# Mutating a nanobody against a bacterial DUF192 protein

A loop tryptophan stands out in the binding site on this bacterial DUF192 domain-containing protein. Around it lie other aromatic and hydrophobic loop residues, with a helical tyrosine, arginine and serine completing the site. The binder is a nanobody (VHH). Every structure described here, and every gain, loss or lack of change, is a computational estimate rather than a measurement.

Target sequence: MVGTSGDYLVAFNRSRQREIAAKVLKAEDYQSRSQGLLGKGAMDPQEGLWIIPCPMIHTFFMKFAIDVLFLNRDLKVVRVMENLRPWRLSPWVFKAHSVLELAAGTVGGLTCVGDQIEIR

Starting nanobody: QVKLEESGGGLVQAGGSLRLSCAASGRSISGDTLGWFRQTPGKERELVAAISPIFGITHYADSVKGRFTISRDNAKSTVYLQMNSLKPEDTAVYYCAAYSMAEGKDYWGPGTQVTVSS

Modelled complex:
Amino acid sequence: MVGTSGDYLVAFNRSRQREIAAKVLKAEDYQSRSQGLLGKGAMDPQEGLWIIPCPMIHTFFMKFAIDVLFLNRDLKVVRVMENLRPWRLSPWVFKAHSVLELAAGTVGGLTCVGDQIEIR
Amino acid sequence: QVKLEESGGGLVQAGGSLRLSCAASGRSISGDTLGWFRQTPGKERELVAAISPIFGITHYADSVKGRFTISRDNAKSTVYLQMNSLKPEDTAVYYCAAYSMAEGKDYWGPGTQVTVSS
């Protein structure tokens, strides 16, 4: 992941008091945002990619499905997509400011629209 | 920067069709994701359709899937929305939008009214 700051962040669901992922990387420069998860063969359940700014994503050239949380500027969940397959365009979410990409199955019905997320 | 301008809105009977156009100027939009949103008074602006810059892959809101088709013509710097089998529930102001990954910014047209009478 080109352009990441190195250390992992932890994504935590404050509304549910539950850790989402402990190996989250932040993508905020053009290179890392455009790279996304390209070149990856799989995603560990603990892994995440937080892309900011980002109101939508695509899965072109990806080899695995992902779960996606769309977050507003306050890191509140405004849209959830589970099991987004390769070669798809996500919705363009008007209220979203960033996305958190996760291994498929990580959301598992446990994080919902309106939940408050913390990424630190 | 890019300027977007919608056209083709108007009044139409339920069951009818309209084609919206959105012309872009100021720079090439060939690298942008393009989309159509709609909004009714007192409600949030919602996505209708989006089309990727590469491969032309689309996403549609469930409420319009099978009835509406988004397309783009990069040579004419234009995005279209073909709206078929229109319902009174489709009545809204329709906005054209472009998202630039390079800039991390979205751009919006002023909107065009579509009114579907029963």

Numbering is sequential along each chain and follows no antibody scheme. All mutations are in the binder, and each variant is compared with the baseline, the best design up to that point.

## 1. p.Phe55Gly + p.Ala102Ile

Phe55 in CDR2 lies against target Phe60, Phe61 and Trp87, while Ala102 in CDR3 grazes target Tyr30. Predicted binding deteriorates sharply versus the baseline. No reliable pose emerges. Glycine removes a ring from an aromatic cluster, a plausible cause, although the two mutations are not separated.

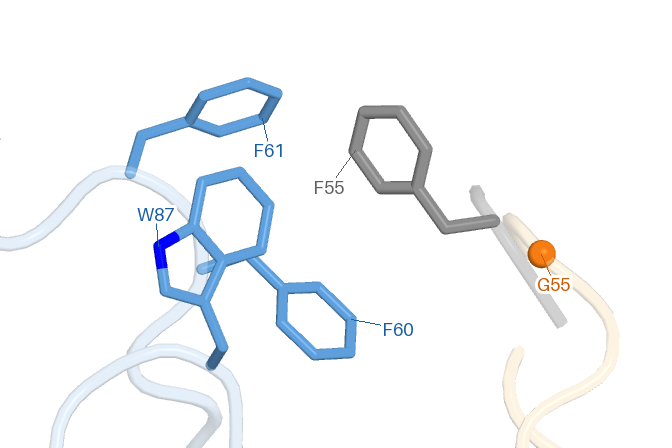
Close-up of p.Phe55Gly with target Phe60, Phe61 and Trp87, showing the old side chain in gray, the new in orange and the target in blue. In every panel, a dashed line is a polar contact in that particular model; the text follows the consensus of the predictions, so the two can differ.

## 2. p.Ala102Arg + p.Asp106Gln

In CDR3, Ala102 and Asp106 only brush target Tyr30 and Trp92, respectively. Compared with the baseline, this variant shows a large predicted gain in affinity, and both mutations are carried forward. Arg102 rests on Tyr30. Gln106 contacts target Pro55, Trp92 and Phe94, hydrogen-bonding to Trp92 and the Phe94 backbone. A longer, neutral amide probably suits this hydrophobic patch better than a carboxylate, but either mutation may contribute.

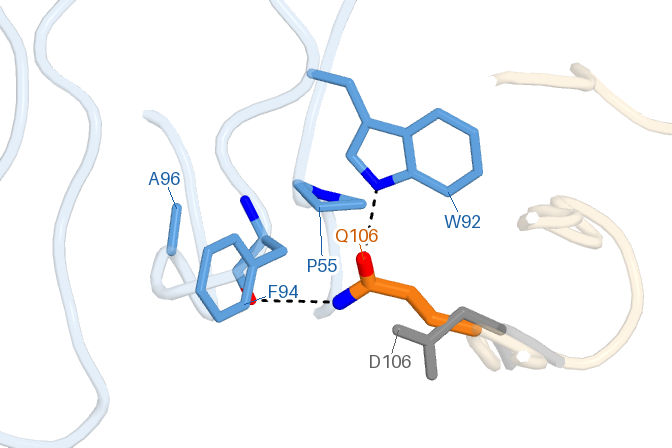
The p.Asp106Gln mutation with target Pro55, Trp92, Phe94 and Ala96.

## 3. p.Asp32Phe + p.Arg102Ala

Asp32 in CDR1 has no steady target contact, and Arg102 lies on target Tyr30. With both replaced, modelled binding drops. Phe32 finds no lasting partner. Ala102 still meets Tyr30, but binder Met101 loses its packing with target Tyr30 and Arg33 and gains Ser34. Arginine may help position this stretch of CDR3, though Phe32 could share the cost.

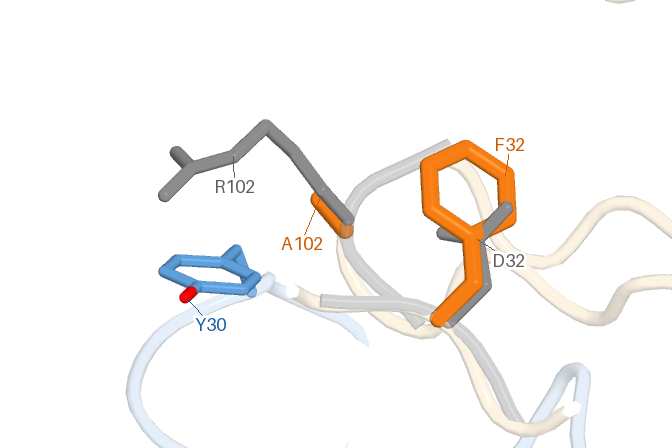
The p.Asp32Phe + p.Arg102Ala variant with target Tyr30.

## 4. p.Ile54Tyr + p.Ala97Ile

Ile54 in CDR2 has no consistent partner, whereas Ala97 in CDR3 sits against target Trp92. The computed verdict is strongly detrimental. The complex cannot be modelled with confidence. A branched side chain at 97 may crowd Trp92, but the tyrosine cannot be excluded as the cause.

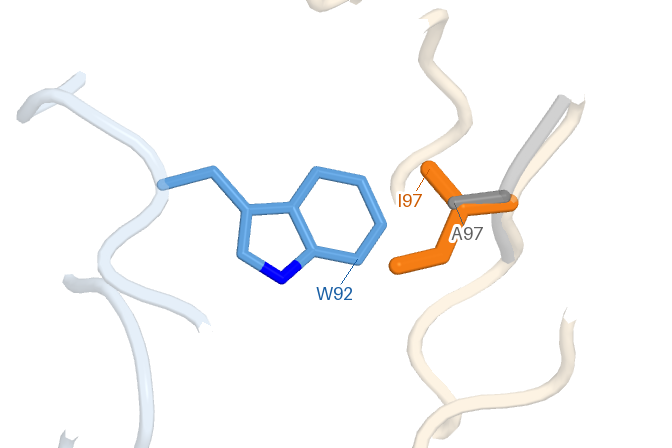
The p.Ala97Ile mutation with target Trp92.

## 5. p.Ile57Glu + p.Arg102Ala

Ile57 in CDR2 contacts target Phe60, and Arg102 contacts target Tyr30. With these mutations, the nanobody is expected to bind far less strongly. Its placement becomes uncertain. Variant 3 retains a pose with Ala102, which suggests that a charge beside Phe60 adds a penalty of its own.

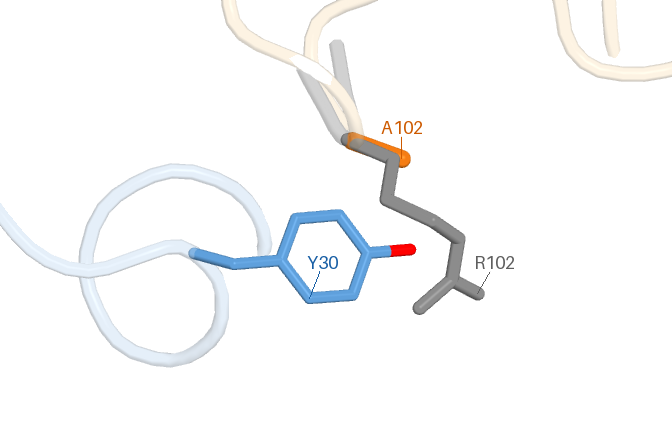
The p.Arg102Ala mutation near target Tyr30, with the variant laid onto the earlier design's pose.

## 6. p.Ile57Ala

This mutation shortens the CDR2 side chain that meets target Phe60. Predicted binding improves, and the variant becomes the baseline. Ala57 keeps that contact. Binder Ser52 loses Phe60, while binder Ile54 now reaches target His58 and Phe60. The smaller residue probably lets the loop settle so that its neighbour can engage.

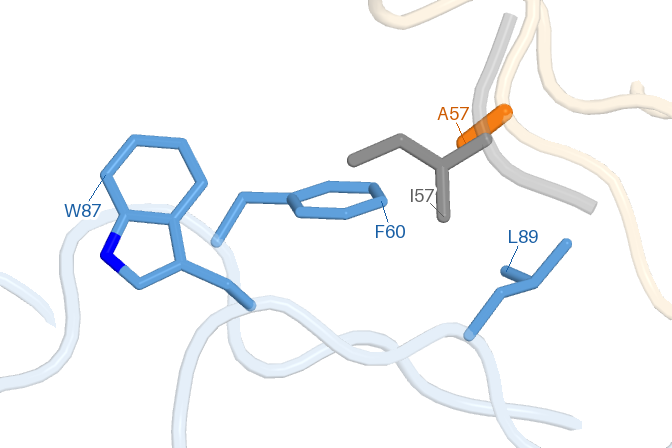
The p.Ile57Ala mutation with target Phe60, Trp87 and Leu89.

## 7. p.Ser52Pro

Ser52 in CDR2 touches target Leu89. Relative to the baseline, the proline variant shows a predicted loss of affinity. Pro52 still meets Leu89, but binder Thr33 and Tyr99 both lose target Met56. Proline restricts the backbone and lacks an amide hydrogen, so it may distort CDR2 and shift nearby loops.

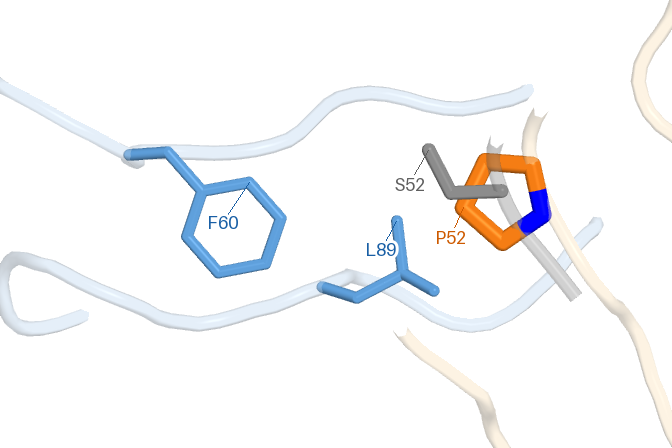
The p.Ser52Pro mutation with target Phe60 and Leu89.

## 8. p.Ala50Leu + p.Tyr99Asp

Ala50 in CDR2 lies just within reach of target Met56, Leu89 and Trp92. Tyr99 in CDR3 rests against target Pro55, Met56 and Trp92. Modelled binding falls steeply, and no dependable pose is found. Aspartate replaces a ring with a charge on a hydrophobic surface, and leucine may overfill a tight space. Either could be responsible.

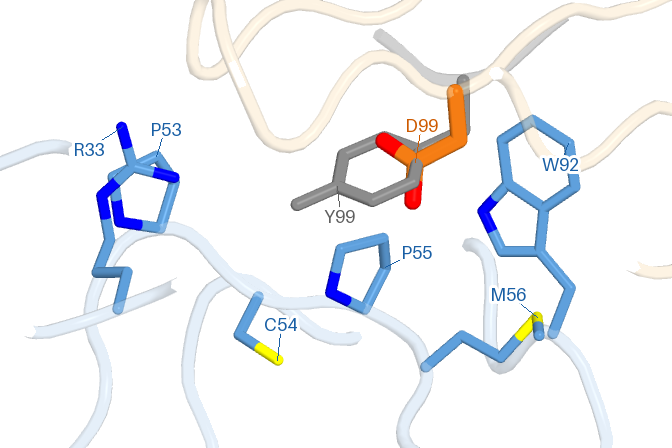
The p.Tyr99Asp mutation with target Arg33, Pro55, Met56 and Trp92.

## 9. p.Ala57Ile + p.Arg102Ile

Ala57 touches target Phe60, and Arg102 touches target Tyr30. The pair is predicted to be detrimental. Ile102 keeps Tyr30 and Ile57 adds target Trp87, but binder Ile54 loses target His58 and Phe60. This reverses the rearrangement in variant 6, so renewed bulk at 57 could explain the loss without any contribution from 102.

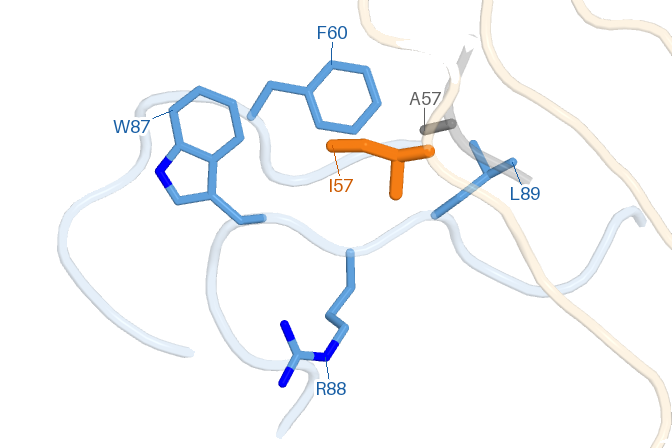
The p.Ala57Ile mutation with target Phe60, Trp87, Arg88 and Leu89.

## 10. p.Gln106Asp

Gln106 contacts target Pro55, Trp92 and Phe94, with hydrogen bonds to Trp92 and the Phe94 backbone. If aspartate is restored, the nanobody is expected to bind less strongly. Asp106 merely skims Trp92 and loses those bonds, and binder Tyr99 loses target Met56. This single reversion isolates a benefit from glutamine, probably through its reach and its ability to both donate and accept hydrogen bonds.

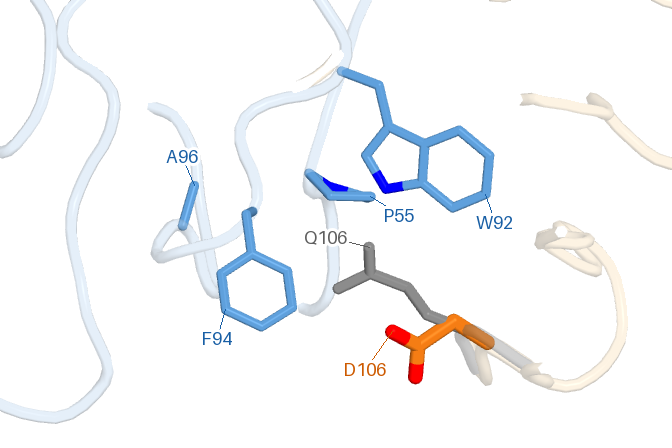
The p.Gln106Asp mutation with target Pro55, Trp92, Phe94 and Ala96.

## 11. p.Phe55Trp + p.Arg102Glu

In the current baseline, Phe55 meets target Phe61 and Arg102 meets target Tyr30. Computed binding deteriorates. Both replacements keep those partners, and binder Tyr99 gains a hydrogen bond to target Arg33. The contacts do not explain the loss.

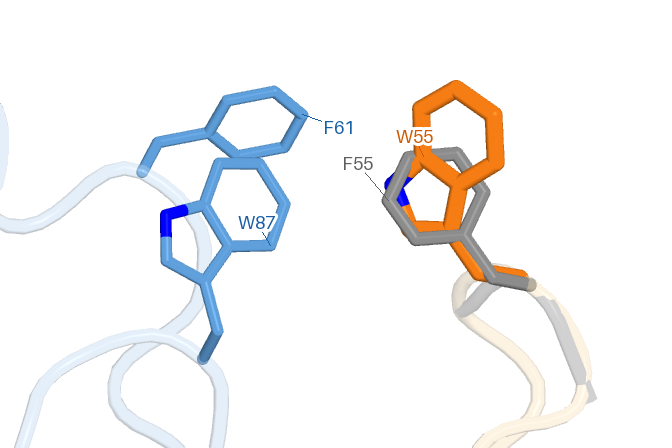
The p.Phe55Trp mutation with target Phe61 and Trp87.

## 12. p.His59Gln + p.Gly104Trp

His59 in CDR2 hydrogen-bonds to the backbone of target Leu89 and contacts Ser90 and Pro91. Gly104 in CDR3 grazes target Arg33 and Pro53. This variant shows a large predicted loss of affinity against the baseline. Gln59 keeps the hydrogen bond and Pro91 but loses Ser90. Trp104 presses against Arg33 and Pro53, while binder Met101 loses target Tyr30. Replacing a flexible glycine with a bulky ring may strain CDR3, though neither mutation is tested alone.

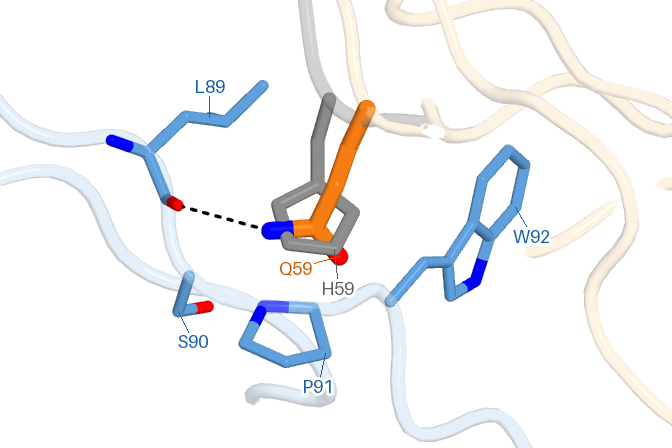
The p.His59Gln mutation with target Leu89, Ser90, Pro91 and Trp92.

## 13. p.Gly35Gln + p.Tyr99Ala

Gly35 in CDR1 lies at the edge of target Trp92, and Tyr99 covers target Pro55, Met56 and Trp92. Modelled binding drops sharply. The nanobody adopts a different pose, with Ala99 against target Phe60 and Leu89 and Gln35 faintly touching Phe60 and Trp87. Losing the ring, adding bulk beside Trp92, or both may undermine the original fit.

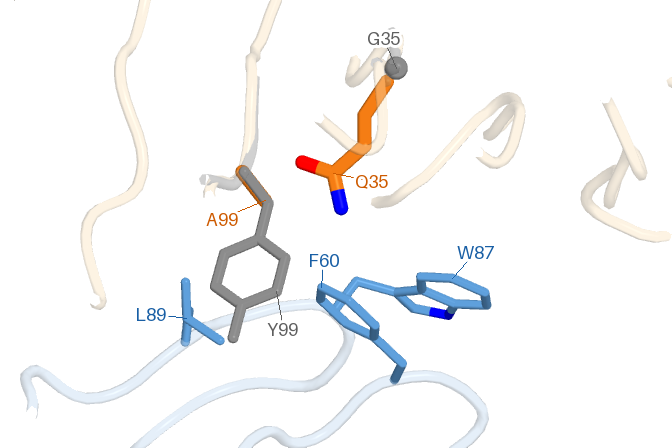
The p.Gly35Gln + p.Tyr99Ala variant with target Phe60, Trp87 and Leu89, with the old binder laid onto the new pose.

## 14. p.Tyr99Asn

Here Tyr99, which spans target Pro55, Met56 and Trp92, is replaced alone. The predicted effect is detrimental. Asn99 retains Pro55 and Trp92 but no longer reaches Met56. A small polar side chain probably covers this surface less well than a ring, consistent with variants 8 and 13.

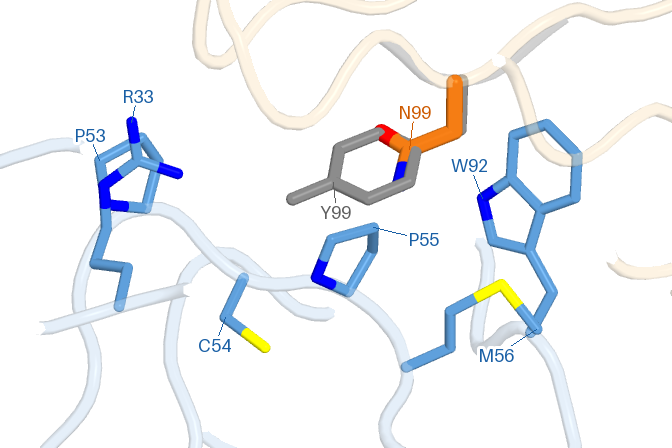
The p.Tyr99Asn mutation with target Arg33, Pro55, Met56 and Trp92.

## 15. p.Ser52Tyr + p.His59Leu

Ser52 touches target Leu89, while His59 bonds to that residue's backbone and contacts target Ser90 and Pro91. With both mutations, the nanobody is expected to bind more strongly, and this becomes the baseline. Tyr52 lies against target Met56 and Leu89 and hydrogen-bonds to the Ser90 backbone. Leu59 gives up the histidine's contacts for packing with Leu89. Fuller hydrophobic coverage and a replacement hydrogen bond may explain the gain, which belongs to the pair.

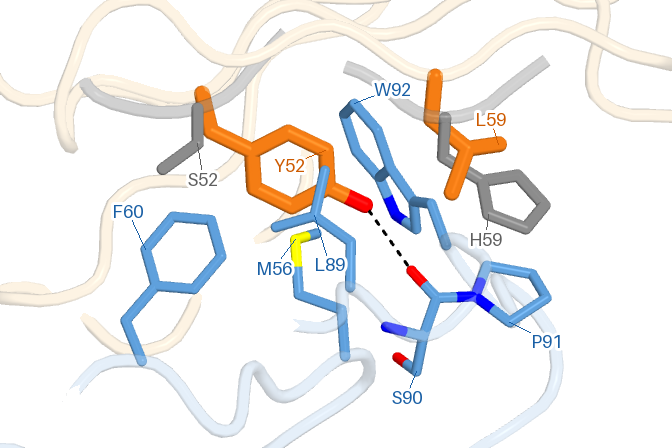
The p.Ser52Tyr + p.His59Leu variant with target Met56, Leu89, Ser90 and Pro91.

## 16. p.Arg102Asn + p.Gln106Lys

Arg102 rests on target Tyr30, and Gln106 engages target Pro55, Trp92 and Phe94. Predicted binding deteriorates greatly. Asn102 retains Tyr30. Lys106 keeps Pro55 and bonds to the backbone of target Ala96, but loses Trp92 and Phe94 entirely. As with aspartate, a charged residue appears unable to reproduce the amide's interactions, although Asn102 may also contribute.

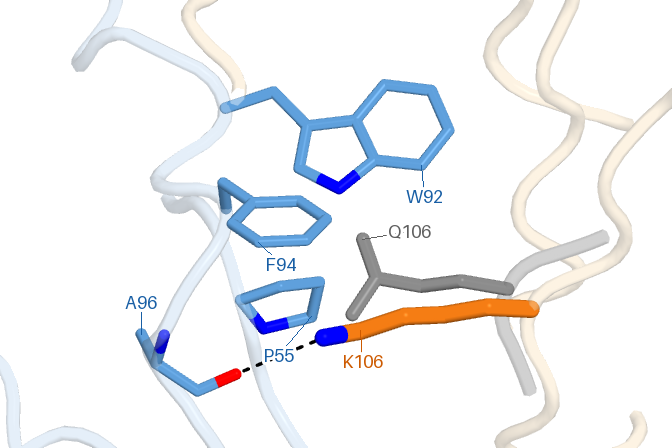
The p.Gln106Lys mutation with target Pro55, Trp92, Phe94 and Ala96.

## 17. p.Ala57Tyr + p.Tyr99Ile

Ala57 now contacts target Phe60 and Leu89. Tyr99 hydrogen-bonds to target Arg33 and covers Pro55, Met56 and Trp92. Compared with the baseline, the variant shows a large computed loss of affinity, and no trustworthy pose results. Tyrosine may crowd position 57, and isoleucine offers neither ring nor hydroxyl at 99. Both inferences agree with the earlier single mutations.

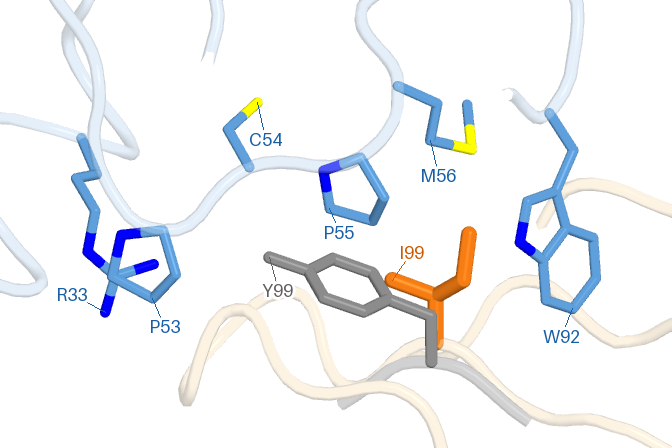
The p.Tyr99Ile mutation with target Arg33, Pro55, Met56 and Trp92.

## Final design

The best design is variant 15, which differs from the start by p.Ser52Tyr + p.Ile57Ala + p.His59Leu + p.Ala102Arg + p.Asp106Gln. It is predicted to bind far better than the starting nanobody, and its interface is modelled with confidence.

Final nanobody: QVKLEESGGGLVQAGGSLRLSCAASGRSISGDTLGWFRQTPGKERELVAAIYPIFGATLYADSVKGRFTISRDNAKSTVYLQMNSLKPEDTAVYYCAAYSMREGKQYWGPGTQVTVSS

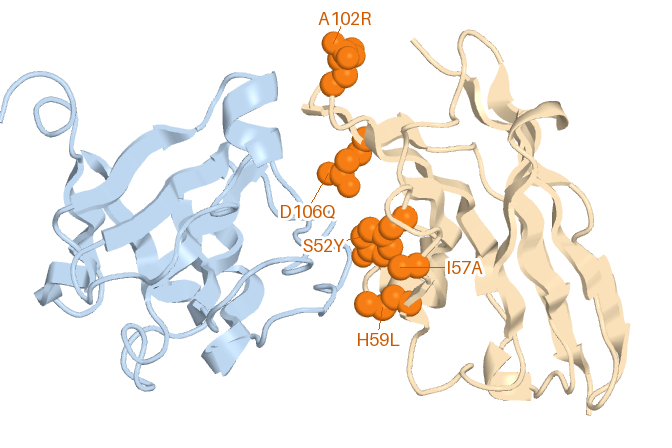
The final complex, with the target in pale blue, the binder in pale orange and side chains that differ from the start as orange spheres.

## What the target wants from a binder

The predictions favor enclosing target Trp92 and Phe94. Binder Thr33, Ala97 and framework Phe37, Arg45, Leu47 and Trp108 line these rings, while Glu44 forms a salt bridge with target Lys95. Of these, only Ala97 is varied. The clearest preferences, each supported by a single mutation, are a neutral amide at 106, tyrosine at 99 and a small side chain at 57, which appears to let binder Ile54 reach target His58 and Phe60.

Paired mutations more tentatively favor Tyr52 with Leu59 around target Leu89, Phe55 against target Phe60 and Phe61, and Arg102 beside target Tyr30.

The predictions disfavor proline at 52, charge at 106, bulk or charge at 57, and loss of the ring at 55 or 99. Enlarging the small residues at 35, 50, 97 or 104 also accompanies large predicted losses, although always alongside another mutation.